Substitutions in a nanobody against a ricin B lectin domain

The starting design was a 120-residue nanobody, modelled with all three CDRs against a ricin B lectin domain-containing protein from Agaricomycetes. Plausible as they may seem, the structures and binding effects here were all computed, not measured.

Target: MPIATGLYIIKNVKQTNIAALADPNDGSPLAANARSYGDDEKWNVSLLGNGKYTIRNLQQASFANAGNRASAGATVEGRAQQQQWEIQETRVKGQYTIATTDSRIYWGLADDQPGTPIELSTSATDTRNWWSFERA

Starting nanobody: QVQLQESGGGLVQAGGSLRLSCAASGSIFKIYYMDWDRQAPGKQRELVATILSSGKTRYADSVKGRFTISRDNAKNTVYLQMNSLKPEDTAVYYCNALIQAIGEPVSDYWGQGTQVTVSS

Predicted structure:
């Protein structure tokens, strides 16, 4: 099922930490923390007419953006400029990948340490690259 | 129900100025942020400026130094002051806001747009 437009927390399947953006500066990394219930952990996820998504932080109003060069290891950052993402359900109901539209590289979270940056990763089947969307 | 209404568009010579307004009305609990977007013919919609509830502002590179977003919280209205206008600024300008209406989930709201035409 496609994710409907709405406000969500975005939780890593493997690590259970939640995507957040700590400040509004262009280039600031998205990182994951334990839930703190702040608006910096809430994301306006918008389904566009072309079936792609924008993902925008509630507190900072920055878009999740990996820049024009989407390679493995790149950090997902907050920027004023939007980027479109593919959000697709995995073989597990309720669990999703979030991928670049051109190179199909996935949001990933390497460990459960507070503040670990969200980085692009190549595996579509590694649960470190899978996310759940919980209504905020 | 919440509604957004733009005003202030029109025809202006290159180098001129316009001021757009966007008024939010209805049963509003909280406004998280408000945007101005634009869409030129044959182009994708572009985010132009944002003002956060804190008053912080953000701009597309193409308009920095020329456009200013501001807010009147008492009127739930944002403004876009557009100076040093260029023909490439010609577009329909849309107001968008992320708003929690009373008793509703947070949602995006859009105005109908106002045309800005910059002639050389």
């Amino acid at each position: 099922m496609p994710i409907a437009t709405g406000l969500y927390i975005i939780k890593n399947v493997k690590q259970t930490n939640i995507a957040a953006l700590a400040d509004p500066n262009d280039g600031s990394p998205l990182a994951a923390n334990a839930r703190s219930y702040g608006d910096d952990e809430k994301w306006n996820v918008s389904l566009l007419g072309n079936g792609k998504y924008t993902i925008r932080n509630l507190q900072q109003a920055s878009f999740a953006n990996a820049g024009n060069r989407a390679s493995a290891g790149a950090t997902v950052e907050g920027r004023a400029q939007q980027q479109q993402w593919e959000i697709q359900e995995t073989r597990v109901k309720g669990q999703y990948t979030i991928a670049t539209t051109d190179s199909r590289i996935y949001w990933g979270l390497a460990d459960d340490q507070p503040g670990t940056p969200i980085e692009l990763s190549t595996s579509a089947t590694d649960t470190r690259n899978w996310w759940s969307f919980e209504r905020a | 129900q919440v509604q957004l209404q733009e005003s202030g568009g029109g025809l202006v010579q290159a180098g001129g100025s316009l001021r757009l307004s966007c008024a939010a009305s209805g049963s509003i609990f909280k406004i998280y942020y408000m945007d101005w977007d634009r869409q030129a013919p044959g182009k994708q919609r572009e985010l132009v400026a944002t003002i956060l509830s804190s008053g912080k502002t953000r701009y597309a590179d193409s308009v920095k130094g020329r456009f200013t977003i501001s807010r009147d919280n008492a009127k739930n209205t944002v403004y876009l002051q557009m100076n040093s206008l260029k023909p490439e600024d010609t577009a329909v300008y849309y107001c968008n806001a992320l708003i929690q209406a009373i008793g509703e989930p947070v949602s995006d709201y859009w105005g109908q747009g106002t045309q800005v035409t910059v002639s050389s």

Numbering runs sequentially along each chain, with no antibody scheme. In CDR1, Y32 lay against target L58, Y33 hydrogen-bonded to target N44, and D35 formed a salt bridge with target R56. In CDR2, L52 rested on target Q60 and A61, while R58 bonded to target D26, S62 and the backbone of P24 and Q60. In CDR3, L98 covered target N44 and L58, V106 met target L7, and D108 bonded to target N44. Every substitution below was in the binder, and each variant was compared with the parent sequence, meaning the best design up to then.

Our model suggested that Y33->T, L52->F, R58->Q and L98->I together greatly hindered recognition of the target. No reliable pose emerged. Threonine and glutamine may have been too short to keep the bonds made by binder Y33 and R58, but the four effects could not be separated.

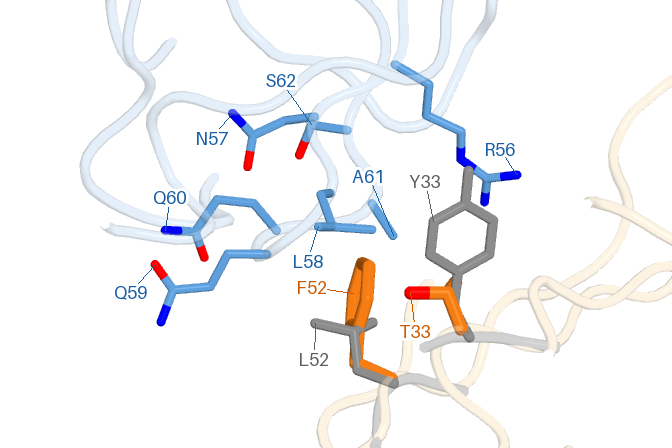
Y33->T and L52->F overlaid on the parent pose near target R56 through S62, with old side chains gray, new ones orange and target residues blue. These views use one predicted model apiece and draw its polar contacts as dashes; only those that persist from model to model count as bonds in the text.

Binding was modelled for D35->F with L52->G, which hurt it badly. The pair removed the acid facing target R56 and the side chain resting on target Q60 and A61. The variant could not be placed with confidence, and either change might have been responsible.

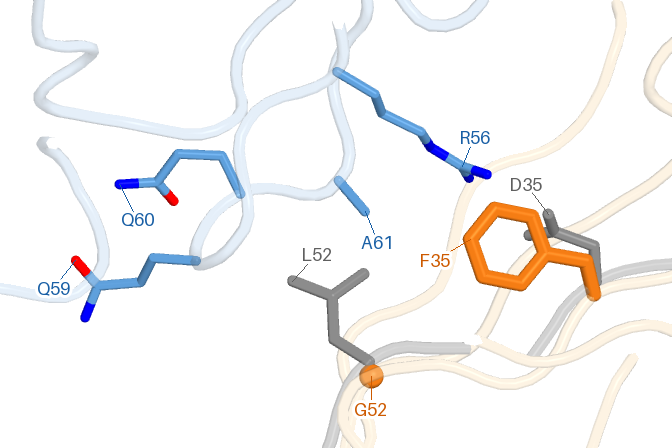
D35->F and L52->G overlaid on the parent pose near target R56, Q60 and A61.

Honestly, the L98->T mutant looked like an improvement in the prediction. The smaller threonine only grazed target N44 and L58, but binder Y32 gained contact with target D39, Y33 with target L58, and K56 with target P24. Less bulk may have let the neighboring loops settle closer. This became the parent sequence.

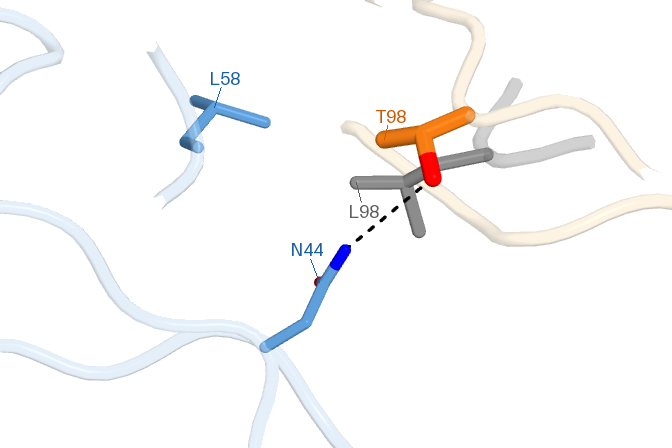
L98->T beside target N44 and L58.

Y32->L, Y33->L, R58->K and T98->I together were predicted to be very unfavorable. The model found no convincing placement. Leucine could not supply binder Y33's hydrogen bond to target N44, and lysine offered fewer donors than arginine, so several polar links were probably at risk.

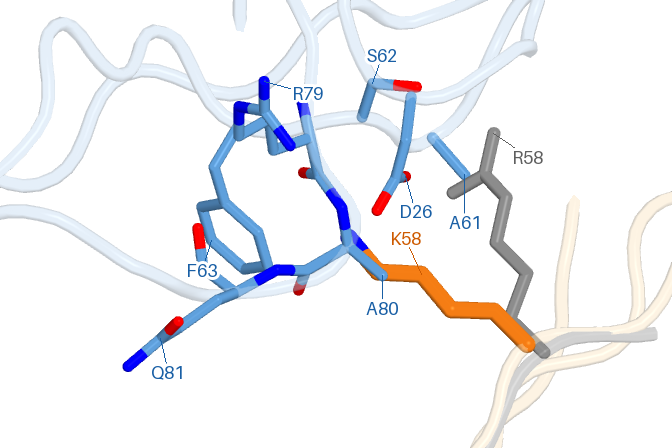
R58->K overlaid on the parent pose near target D26, S62 and A80.

The model suggested that Y33->M with L52->V strongly hindered recognition. Methionine still lay against target R56 and L58 but lost the hydrogen bond to N44, and valine kept target A61 but not Q60. Binder K56 and R58 each lost a hydrogen bond too. Nonpolar contact apparently did not make up for these losses.

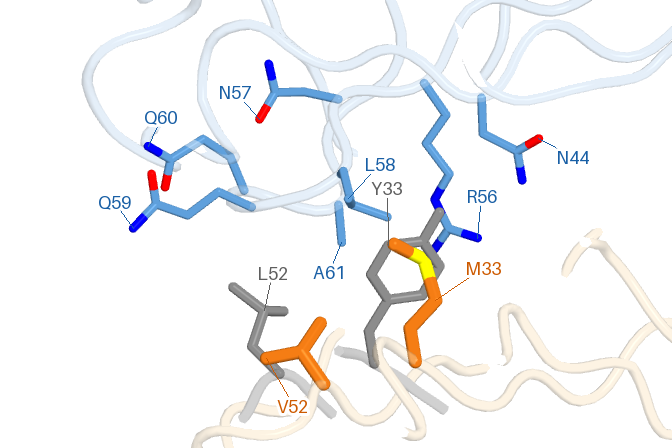
Y33->M and L52->V near target N44, R56, L58 and A61.

Binding was computed for K30->R, Y33->T, K56->R and R58->A, which together hurt it severely. In the parent sequence, binder K30 paired with target D39 and K56 bonded to target N25. Both stayed positive, but positions 33 and 58 lost their long bonding side chains. Without a dependable pose, the cause stayed open.

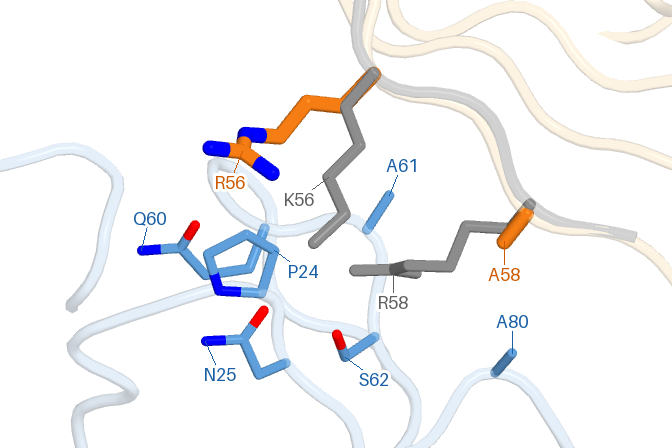
R58->A and K56->R overlaid on the parent pose near target P24, N25 and S62.

The K30->R, Y32->L, L52->F, R58->Y mutant looked like a big step backward in the model. Its placement was uncertain. It put two rings into CDR2, where leucine and arginine had fitted around target Q60 and A61, though the CDR1 changes could also have mattered.

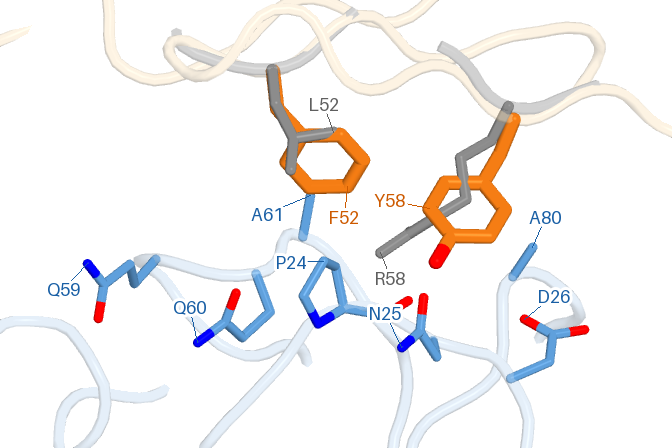
R58->Y and L52->F overlaid on the parent pose near target P24, Q60 and A61.

R58->Y alone was predicted to be highly unfavorable. Arginine had bonded to target S62 and the backbone of P24, Q60 and A61, whereas tyrosine merely lay against target A80. Binder L52 and K56 also lost contacts. This pointed to a site that suited a flexible side chain donating several hydrogen bonds at once.

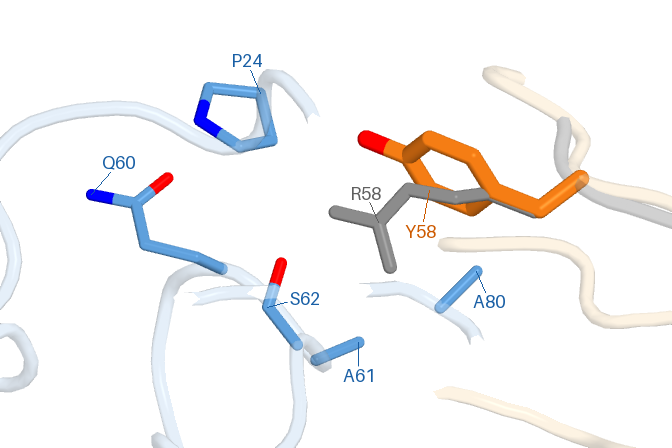
R58->Y among target P24, Q60, A61, S62 and A80.

Our model suggested that Y32->V, Y33->R, D35->G and T98->L greatly enhanced recognition, and this became the parent sequence. The pose shifted. Binder V32 kept target L58, while R33 bonded to target N44 and the backbone of N57 and L58, despite sitting near the like charge of target R56. G35 made no lasting contact, but framework D37 took over the salt bridge to target R56. The restored L98 rested on target N44, and framework R45 gained a backbone bond with target Q82. Binder K30 lost target D39, and L52 left target Q60 and A61. The new polar links plausibly outweighed those losses, though no single substitution could be credited.

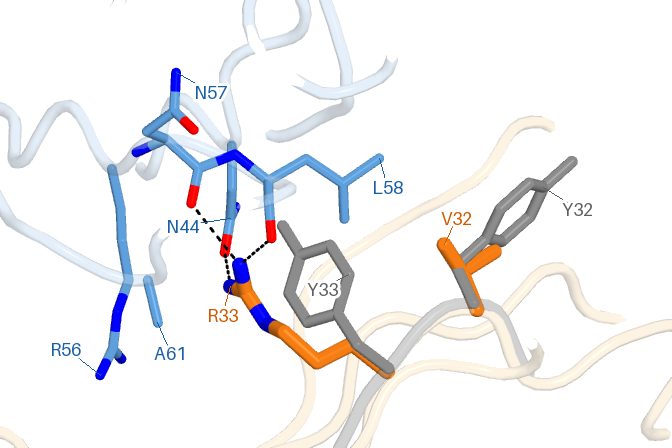
Y33->R and Y32->V near target N44, R56, N57 and L58, with the old binder overlaid on the new pose.

Binding was modelled for D108->N, which hurt it considerably. The aspartate had been hydrogen-bonding to target S46, but asparagine only brushed target T5, N44 and S46, and binder R45 lost its packing against target Q82. With the size nearly unchanged, the likely explanation was that a charged carboxylate accepted the bond better than an amide.

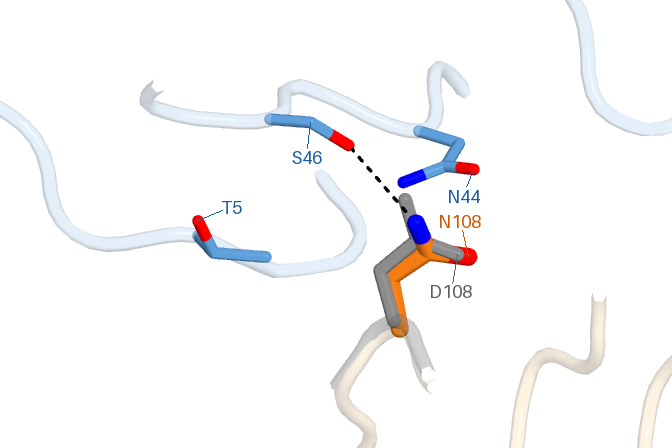
D108->N beside target T5, N44 and S46.

Frankly, the R33->F, T50->L, L98->H, S107->N mutant looked much worse in the prediction. No trustworthy complex formed. Phenylalanine could not reproduce binder R33's hydrogen bonds, and the residues next to target A61, N44 and T5 changed too, so blame could not be assigned.

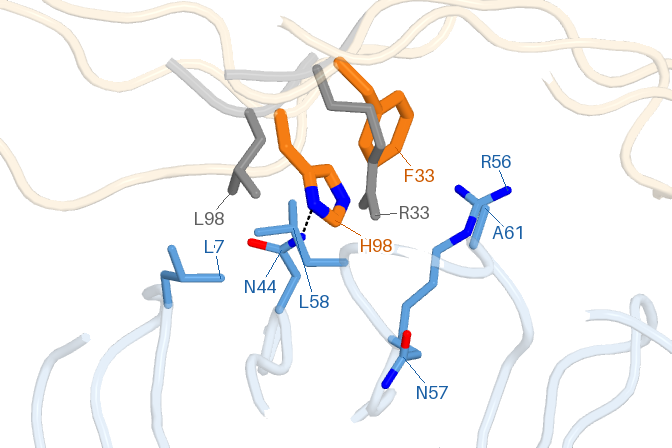
R33->F and L98->H near target N44, R56, N57 and L58.

For K56->R on its own, the computed effect was very unfavorable. Lysine had hardly reached target Q59, and arginine lay against it. The contacts did not explain the result.

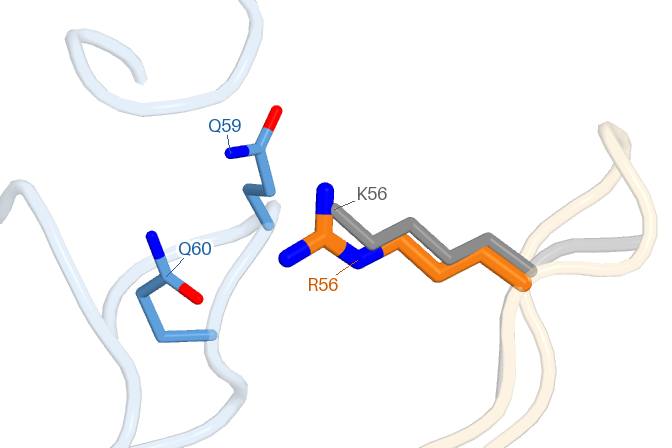
K56->R beside target Q59 and Q60.

The model suggested that R33->H with L52->Y sharply hindered recognition. It could not settle on a pose. Histidine probably lacked the reach to link target N44 with the N57 and L58 backbone, and tyrosine may have crowded target L58, where leucine had rested.

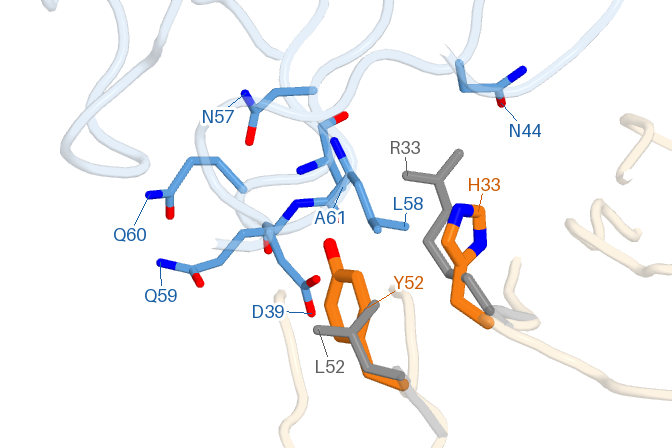
R33->H and L52->Y overlaid on the parent pose near target N44, N57 and L58.

Binding was computed for L52->M, P105->Y, V106->R and S107->G, which together hurt it. Binder R106 left target L7 for a salt bridge with target D39, and the other three new residues held no stable contact. The pose moved, with binder V32 losing target L58 and R33 trading target N44 for Q59 and A61. The new salt bridge apparently did not repay the rearrangement.

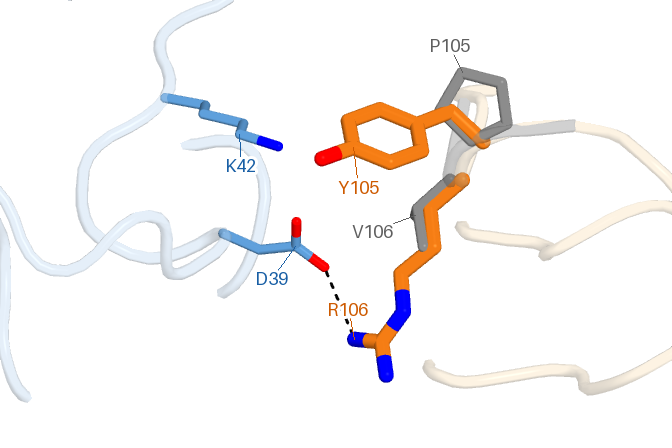
V106->R and P105->Y with target D39 and K42, the old binder overlaid on the new pose.

The P105->Y, D108->E mutant looked like an improvement in the model, and became the parent sequence. Tyrosine lay against target R135, as proline had, and glutamate kept the bond to target S46. A broader ring against the arginine or a longer reach to the serine might have helped, but the partners were unchanged and neither substitution was tested alone.

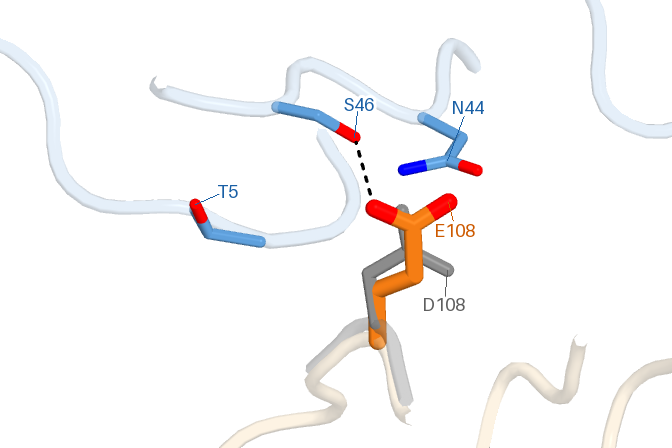
D108->E beside target T5, N44 and S46.

L52->Q with S107->N was predicted to be strongly unfavorable. Glutamine swapped leucine's packing against target L58 and Q59 for a hydrogen bond to Q60, and asparagine lost a faint contact with target T5. Binder E108 gained a bond to target N44, but R33 lost its bonds to target N44 and N57, which may have been the greater cost.

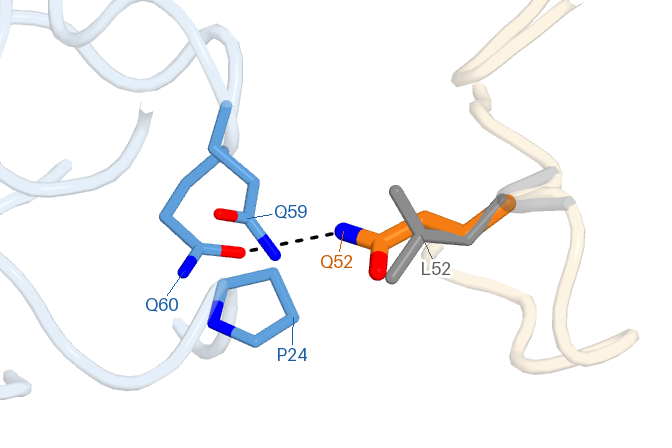
L52->Q near target P24, Q59 and Q60, with the old binder overlaid on the new pose.

Our model suggested that R33->K, R58->N, N96->P and E108->D greatly hindered recognition. No credible pose was found. Both hydrogen-bonding arginines were replaced at once, and proline may have distorted the base of CDR3, where asparagine had just grazed target R56.

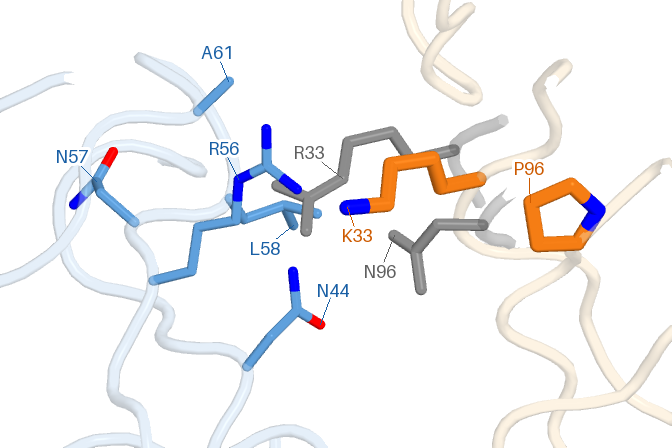
R33->K and N96->P near target N44, R56, N57 and L58.

Binding was modelled for R58->K with V106->P, which hurt it badly. Lysine kept the bond to the target's Q60 backbone but not those to P24 and S62, and proline left target L7, only skimming D39. The pose shifted, and binder R33 lost target N44. Keeping the charge at position 58 did not preserve its network, although the proline shared the suspicion.

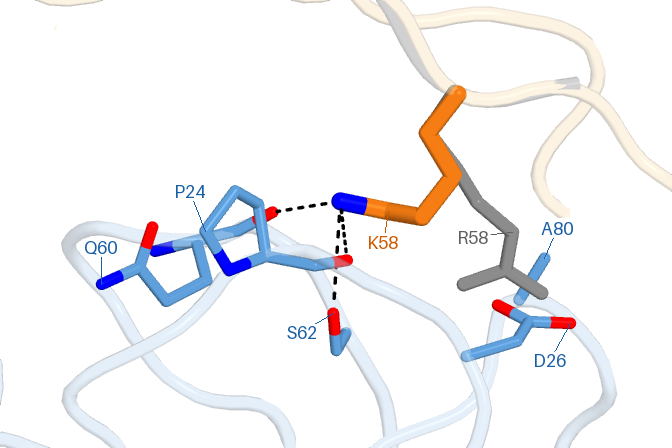
R58->K near target P24, Q60, S62 and A80, with the old binder overlaid on the new pose.

The best design overall was the P105->Y, D108->E variant, which also carried Y32->V, Y33->R and D35->G, with position 98 back at leucine. It was predicted to bind far better than the start, with a confidently modelled interface.

Final nanobody: QVQLQESGGGLVQAGGSLRLSCAASGSIFKIVRMGWDRQAPGKQRELVATILSSGKTRYADSVKGRFTISRDNAKNTVYLQMNSLKPEDTAVYYCNALIQAIGEYVSEYWGQGTQVTVSS

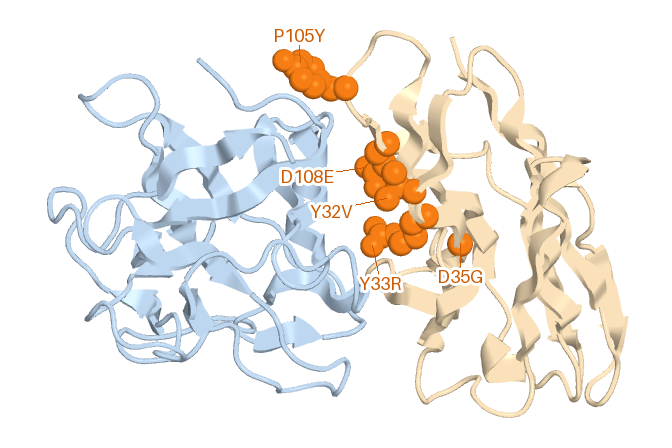
The final complex, target pale blue and binder pale orange, with side chains that differ from the start as orange spheres.

For this target, the predictions favored long hydrogen-bond donors at two binder positions: R33 facing target N44 and the N57 and L58 backbone, and R58 facing target S62 and the P24 and Q60 backbone. They also favored acids, with D37 opposite target R56 and aspartate or glutamate at 108 opposite target S46. Around these, binder V32 and L52 covered target L58, V106 met target L7, and Y105 lay against target R135, while framework R45 and L47 made backbone bonds to target Q82 and A80. Position 98 accepted leucine or threonine, depending on its neighbors.

The clearest things to avoid, each tested alone, were tyrosine at binder position 58, asparagine at 108 and arginine at 56. Every variant that replaced binder R33, L52 or V106 was also predicted to bind worse, though always with other substitutions present. The model favored keeping the network around the two arginines intact over gaining an isolated contact elsewhere.